Mutating a minibinder against ribonuclease VapC1

The target was ribonuclease VapC1 from Haemophilus influenzae.

Target sequence: MIYMLDTNIIIYLMKNRPKIIAERVSQLLPNDRLVMSFITYAELIKGAFGSQNYEQSIRAIELLTERVNVLYPNEQICLHYGKWANTLKKQGRPIGNNDLWIACHALSLNAVLITHNVKEFQRITDLQWQDWTK

Starting binder sequence: QPYKMNLGFYLLRLHLRRVAAEIKANPGISDEKLQEFADKALEYKQFGLEQEEDDFDDIEEDYERDRGLSDLTEEELERRRRERRERRERRR

The two are predicted to dock like this:
Amino acid sequence: MIYMLDTNIIIYLMKNRPKIIAERVSQLLPNDRLVMSFITYAELIKGAFGSQNYEQSIRAIELLTERVNVLYPNEQICLHYGKWANTLKKQGRPIGNNDLWIACHALSLNAVLITHNVKEFQRITDLQWQDWTK
Amino acid sequence: QPYKMNLGFYLLRLHLRRVAAEIKANPGISDEKLQEFADKALEYKQFGLEQEEDDFDDIEEDYERDRGLSDLTEEELERRRRERRERRERRR
Repeated sequence: MIYMLDTNIIIYLMKNRPKIIAERVSQLLPNDRLVMSFITYAELIKGAFGSQNYEQSIRAIELLTERVNVLYPNEQICLHYGKWANTLKKQGRPIGNNDLWIACHALSLNAVLITHNVKEFQRITDLQWQDWTK
Repeated sequence: QPYKMNLGFYLLRLHLRRVAAEIKANPGISDEKLQEFADKALEYKQFGLEQEEDDFDDIEEDYERDRGLSDLTEEELERRRRERRERRERRR
């Protein structure tokens, strides 16, 4: 199974809190993969550029991405984005742009999105998600 | 101390678990590969030893400014801000 960690979950892992996330990672099967979207990677890089210690932040991101691989988009992400952006707009409750791209990336891979932002992501009914903070 | 797990020591633990599995699966594993495992373990260990309590507070803060309100209450955000301030004050 492909598990895509959203940005908030990655930050929890980087700060080692809550510890339950590390425990869930330890329970993964040999064929399971931990990944992050290129959107999440970009958000982490943005944070590193704004940090007081850029080189340390980049080093941490590099070490982390060796275990949680960065995936880049395929063409299917655009189709999911068009569908869900329009669907949510018609409901009058759009989702944040980066969240929508991350969800569509997970959809394109048949991945399970790992998130604490359940309230927003559950509105994308095709999306598989789990909250590892619980 | 051993009760406070940081990112570097967490990565080290995952690495050692993977190494144990690889050695068990590949009895003929080369000395060169074993040295690679040892070098990577040392890298994670050194990173863990160098980590500070307030590391990554800036990345977290940046994310919260841009996006992080939809899944967090204002009370929870204020608690995080207070904790970061306290960590920075202890460092001084």

All structures and binding effects described here were computed, not measured.

1. For H15Q, the model expected binding to hold. On binder helix 1, histidine had only grazed target R67, whereas glutamine lay against it and formed a hydrogen bond. Losses elsewhere, including a salt bridge to target E43, may have offset that gain. The starting design remained the reference.

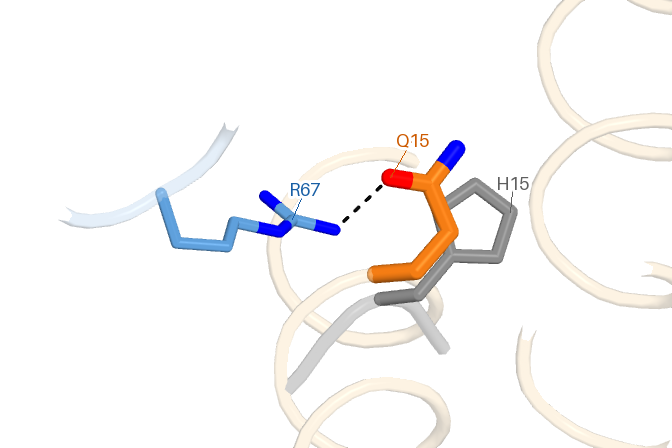
H15Q beside target R67, with the old side chain in gray, the new one in orange and the target in blue. These views use one predicted model apiece and draw its polar contacts as dashes; some don't hold up in repeat predictions, and the text doesn't count them.

2. Per the model, E61D+D62M probably boosted affinity. On binder helix 3, position 61 made no lasting target contact with either side chain. Position 62 gave up a salt bridge to target K46, and methionine instead rested against target K46, G47 and G50. Glycines leave a helix surface exposed, which may suit a flexible nonpolar side chain, but neither mutation was tested alone. This candidate became the reference.

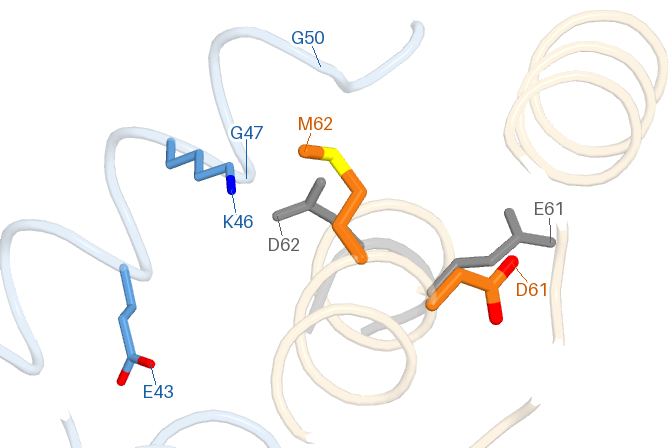
E61D+D62M with target E43, K46, G47 and G50.

3. E43I was expected to weaken the complex slightly. The glutamate on binder helix 2 had leaned on target L63, while isoleucine scarcely reached that leucine or target R59. The shorter, branched side chain may have lacked the reach for this site, as well as a charge to complement the arginine. The mutation was dropped.

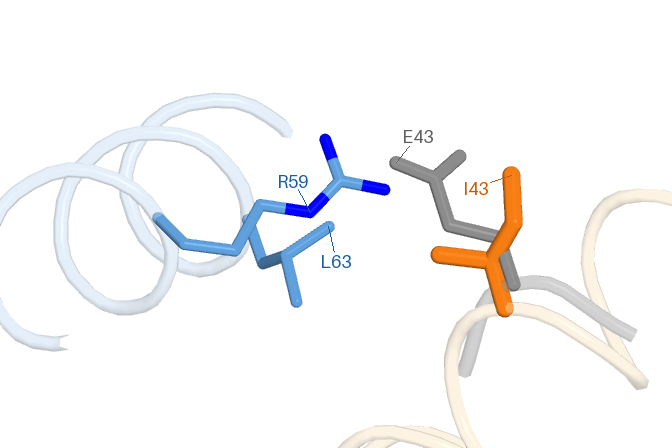
E43I with target R59 and L63.

4. Basically, Y10N+I59M pushed predicted binding upward. On binder helix 1, tyrosine had touched target L13, A22 and V25 and hydrogen-bonded to the A22 backbone; asparagine bonded to target N16 instead. On binder helix 3, position 59 moved from target I11, G47 and A48 to target M14, L44 and G47. Unbranched methionine may have fitted that nonpolar patch better, although the credit belonged to the pair. Both mutations entered the reference.

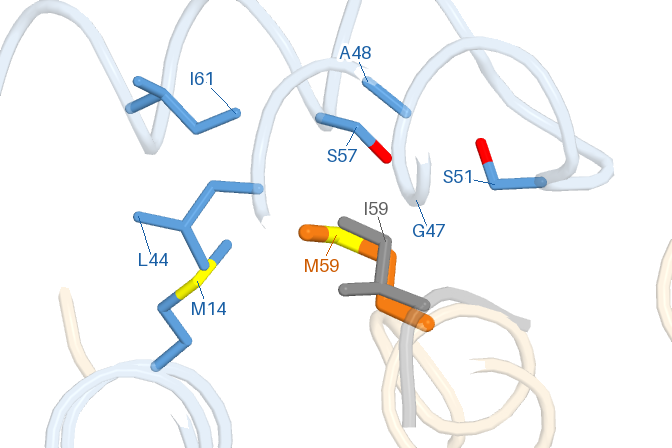
I59M among target M14, L44, G47, A48 and their neighbours.

5. The N10F+E60F variant was predicted to engage the target less strongly than the reference did. Binder F10 spread over target L13, P18, I21, A22 and V25, but the hydrogen bonds from binder positions 10 and 5 to target N16 disappeared. On helix 3, binder F60 still touched target I11 and K15 but could not keep glutamate's salt bridge to the lysine. The added nonpolar contact apparently did not repay these polar losses, and the reference stood.

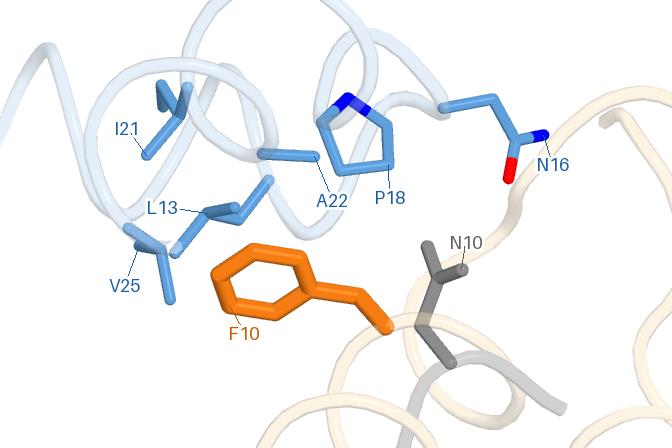
N10F with target L13, N16, P18, I21, A22 and V25.

6. For M59F, the model expected about the same binding. The ring kept methionine's partners and added target I11, A48, S57 and I61, while binder D57 lost its salt bridge to target K15. The patch seemed to have room for a larger residue without rewarding it, so M59 stayed.

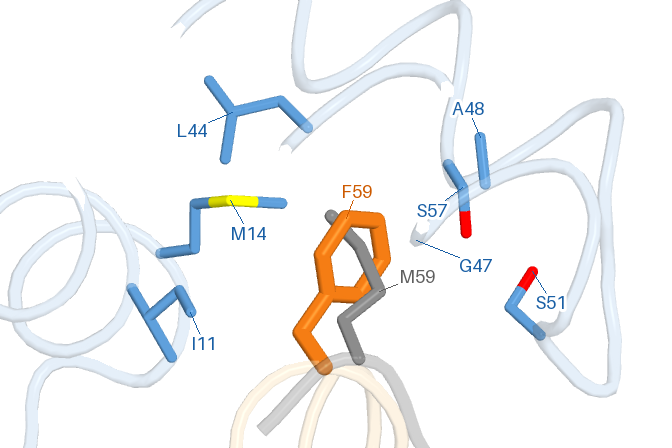
M59F among target I11, M14, L44, G47, A48, S51 and S57.

7. Per the model, R67E+R85Q probably did not alter affinity. Binder R67, on helix 3, had formed salt bridges with target E43 and D99. Glutamate sat near the like charge of target E43 but paired with target K46, so this mixed-charge surface offered a partner for either sign. On helix 4, binder position 85 lost its contact with target Q52. Neither mutation was kept.

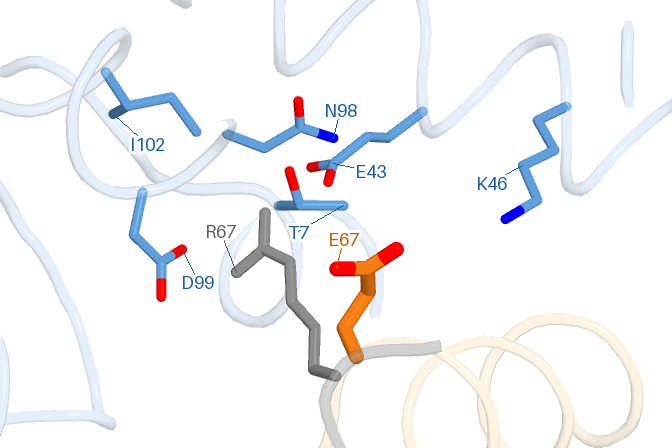
R67E near target E43, K46, D99 and their neighbours.

8. E50D was expected to leave the strength of the complex essentially unchanged. Shortening this acid on binder helix 2 broke its salt bridge to target R59 and left only a glancing contact with target Q56. That bridge may have been worth little, or a new one between binder E53 and target R17 may have compensated. The reference was retained.

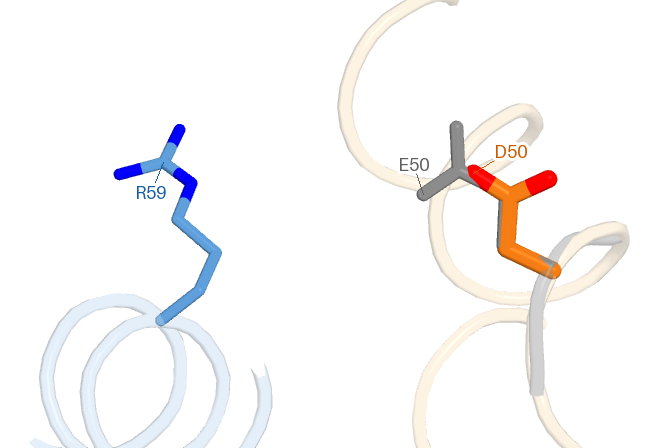
E50D beside target R59.

9. R18E nudged computed binding slightly upward. Arginine on binder helix 1 had no stable partner, and in the starting design it had sat near the like charge of target R67. Glutamate formed a salt bridge with that residue. No other contacts changed, making charge complementarity the likely explanation. This candidate became the reference.

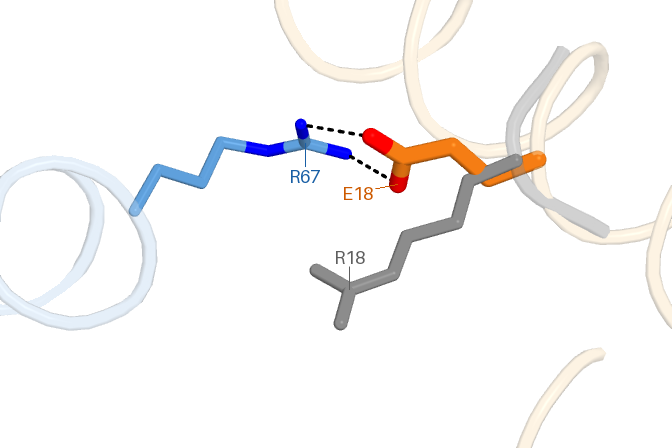
R18E beside target R67.

10. In the prediction, the L14I variant engaged the target about as strongly as the reference did. Leucine on binder helix 1 had rested on target S26, whereas isoleucine only brushed target V25 and R67. The exact shape of this side chain seemed to matter little, and L14 stayed.

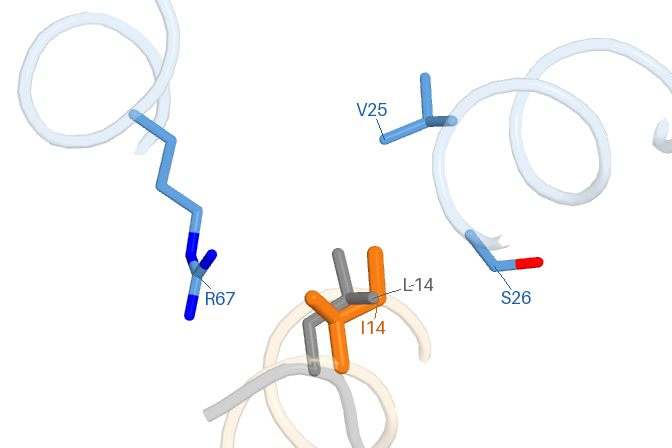
L14I with target V25, S26 and R67.

11. For M59F+Y63R, the model expected binding to fall slightly. Binder F59 again covered more of its patch. On helix 3, binder R63 kept tyrosine's contacts with target T7, N8 and I11, adding a hydrogen bond to target N8 and a salt bridge to target E43. Since M59F alone had been neutral in an earlier reference, Y63R was the likelier cause, though its new contacts did not explain a decline. The pair was dropped.

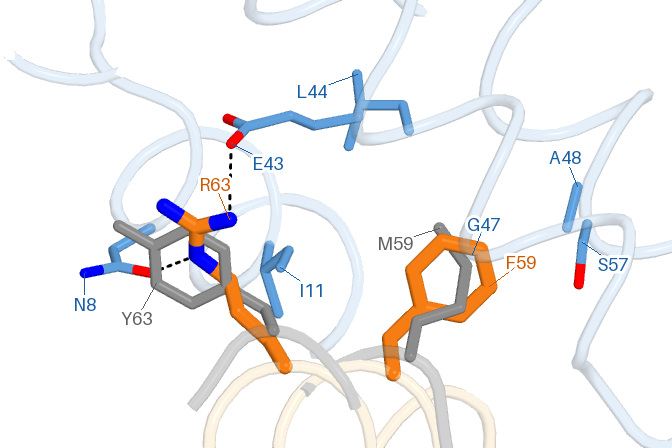
M59F+Y63R with target N8, I11, E43, L44, G47, A48 and S57.

12. Per the model, L69S probably made no difference to affinity. This binder loop leucine had only skimmed target N117, and serine found no consistent partner. There was presumably little to lose here, and the reference stood.

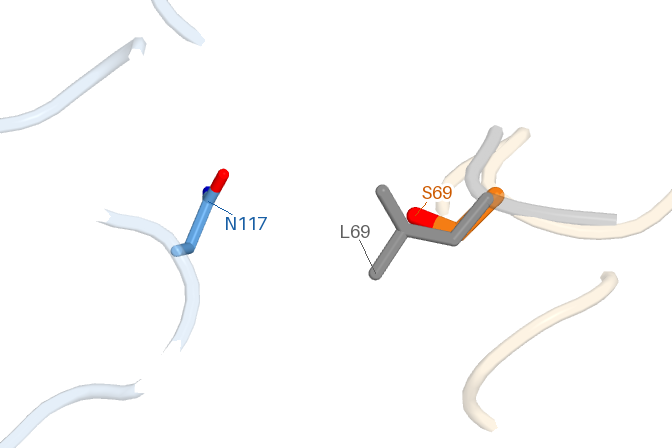
L69S near target N117.

13. M62Y+R81H was expected to leave the complex about as stable as before. Binder M62 had lain against target G47 and G50, while tyrosine merely grazed the latter. On helix 4, binder R81 had hardly met target G50 and Q52, but histidine settled against Q52 with a backbone hydrogen bond. The effects may have cancelled, or both may have been small. Neither mutation was carried forward.

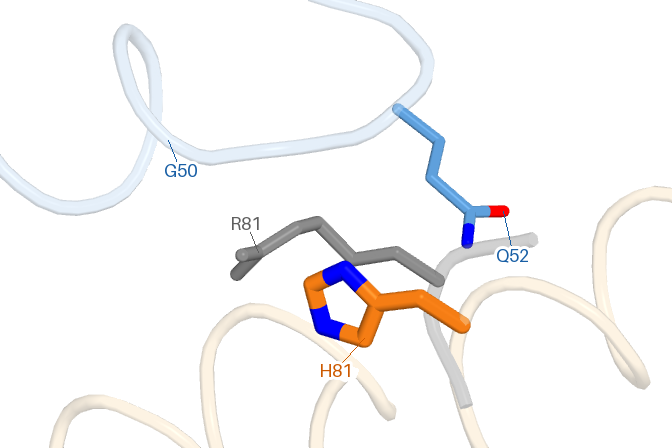
R81H with target G50 and Q52.

14. Basically, E18Y+E50N pushed predicted binding slightly downward. Binder Y18 lost the salt bridge to target R67 and found no replacement, while binder position 50 only brushed target Q56 before and after. The lost bridge was the more plausible cause, in line with candidate 9. The reference was retained.

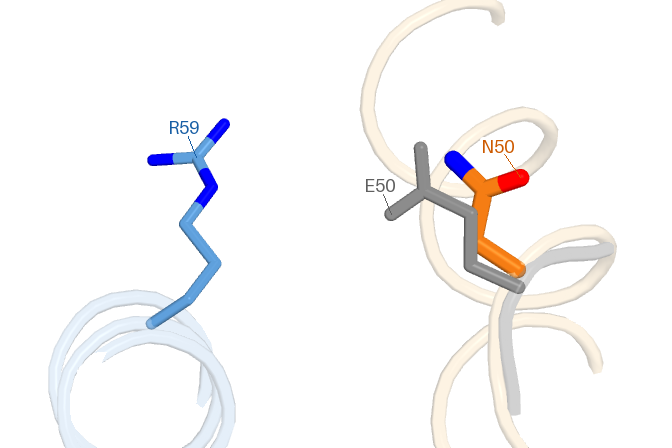
E50N near target R59.

15. The E43Y+M62K variant, as modelled, engaged the target less strongly than the reference did. Binder Y43 still touched target L63 but replaced glutamate's salt bridge to target R59, present in this reference, with a hydrogen bond. Binder K62 lost methionine's contacts with target G47 and G50, and its charge may have been unwelcome near target K46. Either mutation could have been responsible, and both were dropped.

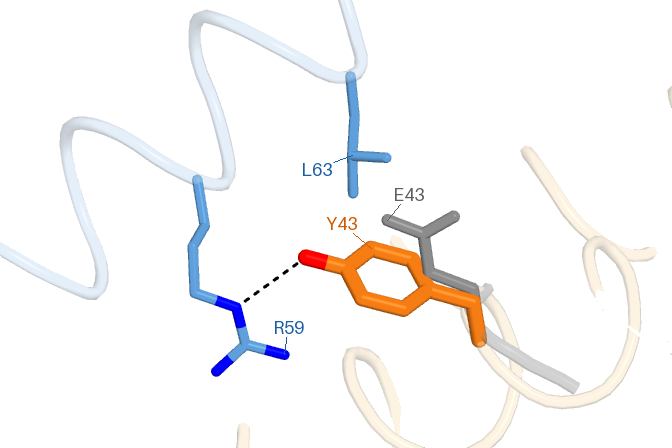
E43Y with target R59 and L63.

16. For N10Y+E18R, which restored two starting residues, the model expected binding to fall. Binder Y10 exchanged the hydrogen bond to target N16 for packing and a backbone hydrogen bond at target A22. Binder R18 lost the salt bridge to target R67. Position 18 alone had shown only a slight effect, so tyrosine probably added to the cost. The reference stood.

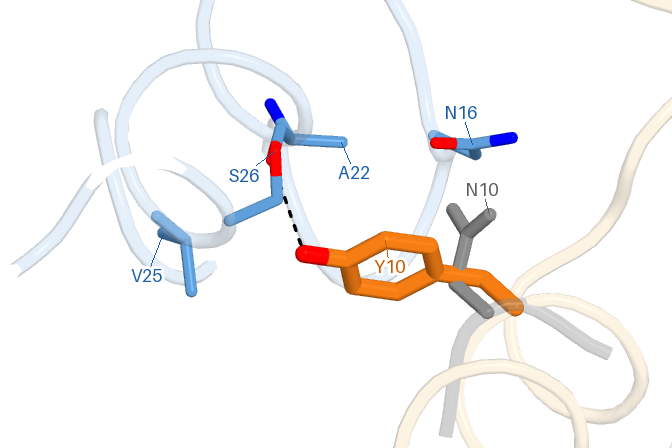
N10Y with target N16, A22, V25 and S26.

17. Per the model, E53A+M59F probably did not alter affinity. Binder loop position 53 bonded to target R17 through the backbone, an interaction that survived the change to alanine. Binder F59 again added target I11, A48, S57 and I61 to methionine's contacts, and binder D57 again lost its bridge to target K15, possibly an even trade. Neither mutation was kept.

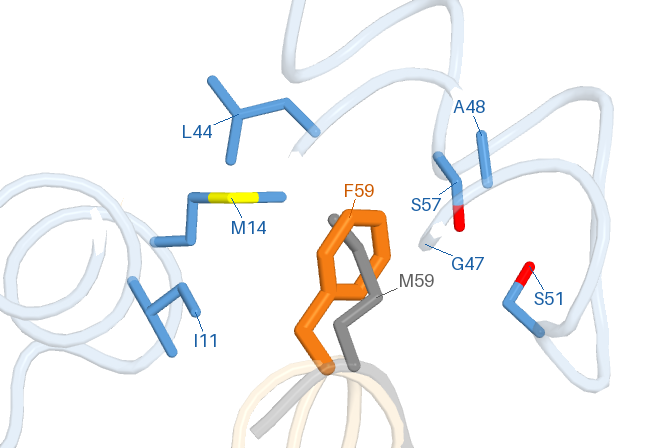
M59F surrounded by target I11, M14, L44, G47, A48, S51 and S57.

The best design was candidate 9, which carried Y10N+R18E+I59M+E61D+D62M. It was predicted to bind far better than the starting design, and its interface was modelled with confidence.

Final binder sequence: QPYKMNLGFNLLRLHLREVAAEIKANPGISDEKLQEFADKALEYKQFGLEQEEDDFDDMEDMYERDRGLSDLTEEELERRRRERRERRERRR

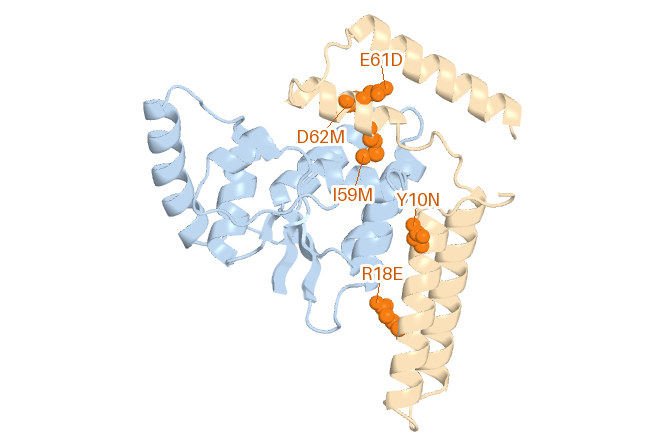
The final complex, with the target in pale blue, the binder in pale orange and the side chains that differ from the start as orange spheres.

Against VapC1, the predictions favored nonpolar contacts flanked by matched charges. Binder L7, L11, Y44, F47 and F56 together covered target M14, A60, L63 and L64, while binder K40, D57 and D66 paired with target E66, K15/R17 and K46, respectively. None of these was mutated, so their importance was inferred from the structure alone.

On binder helix 3, the favored set was methionine at 59 (phenylalanine did about as well), glutamate at 60 facing target K15, methionine at 62 over the target's glycines and tyrosine at 63. On binder helices 1 and 2, it was a small polar asparagine at 10 for target N16, with glutamates at 18 and 43 for target R67 and R59. Of these preferences, only those for the last two glutamates were isolated by single mutations, and both were slight.

The predictions went against candidates with an aromatic ring at binder position 10, without the acid at 18, 43 or 60, or with a positive charge at 62 or 63. They gave no reliable reward for simply touching more of the target.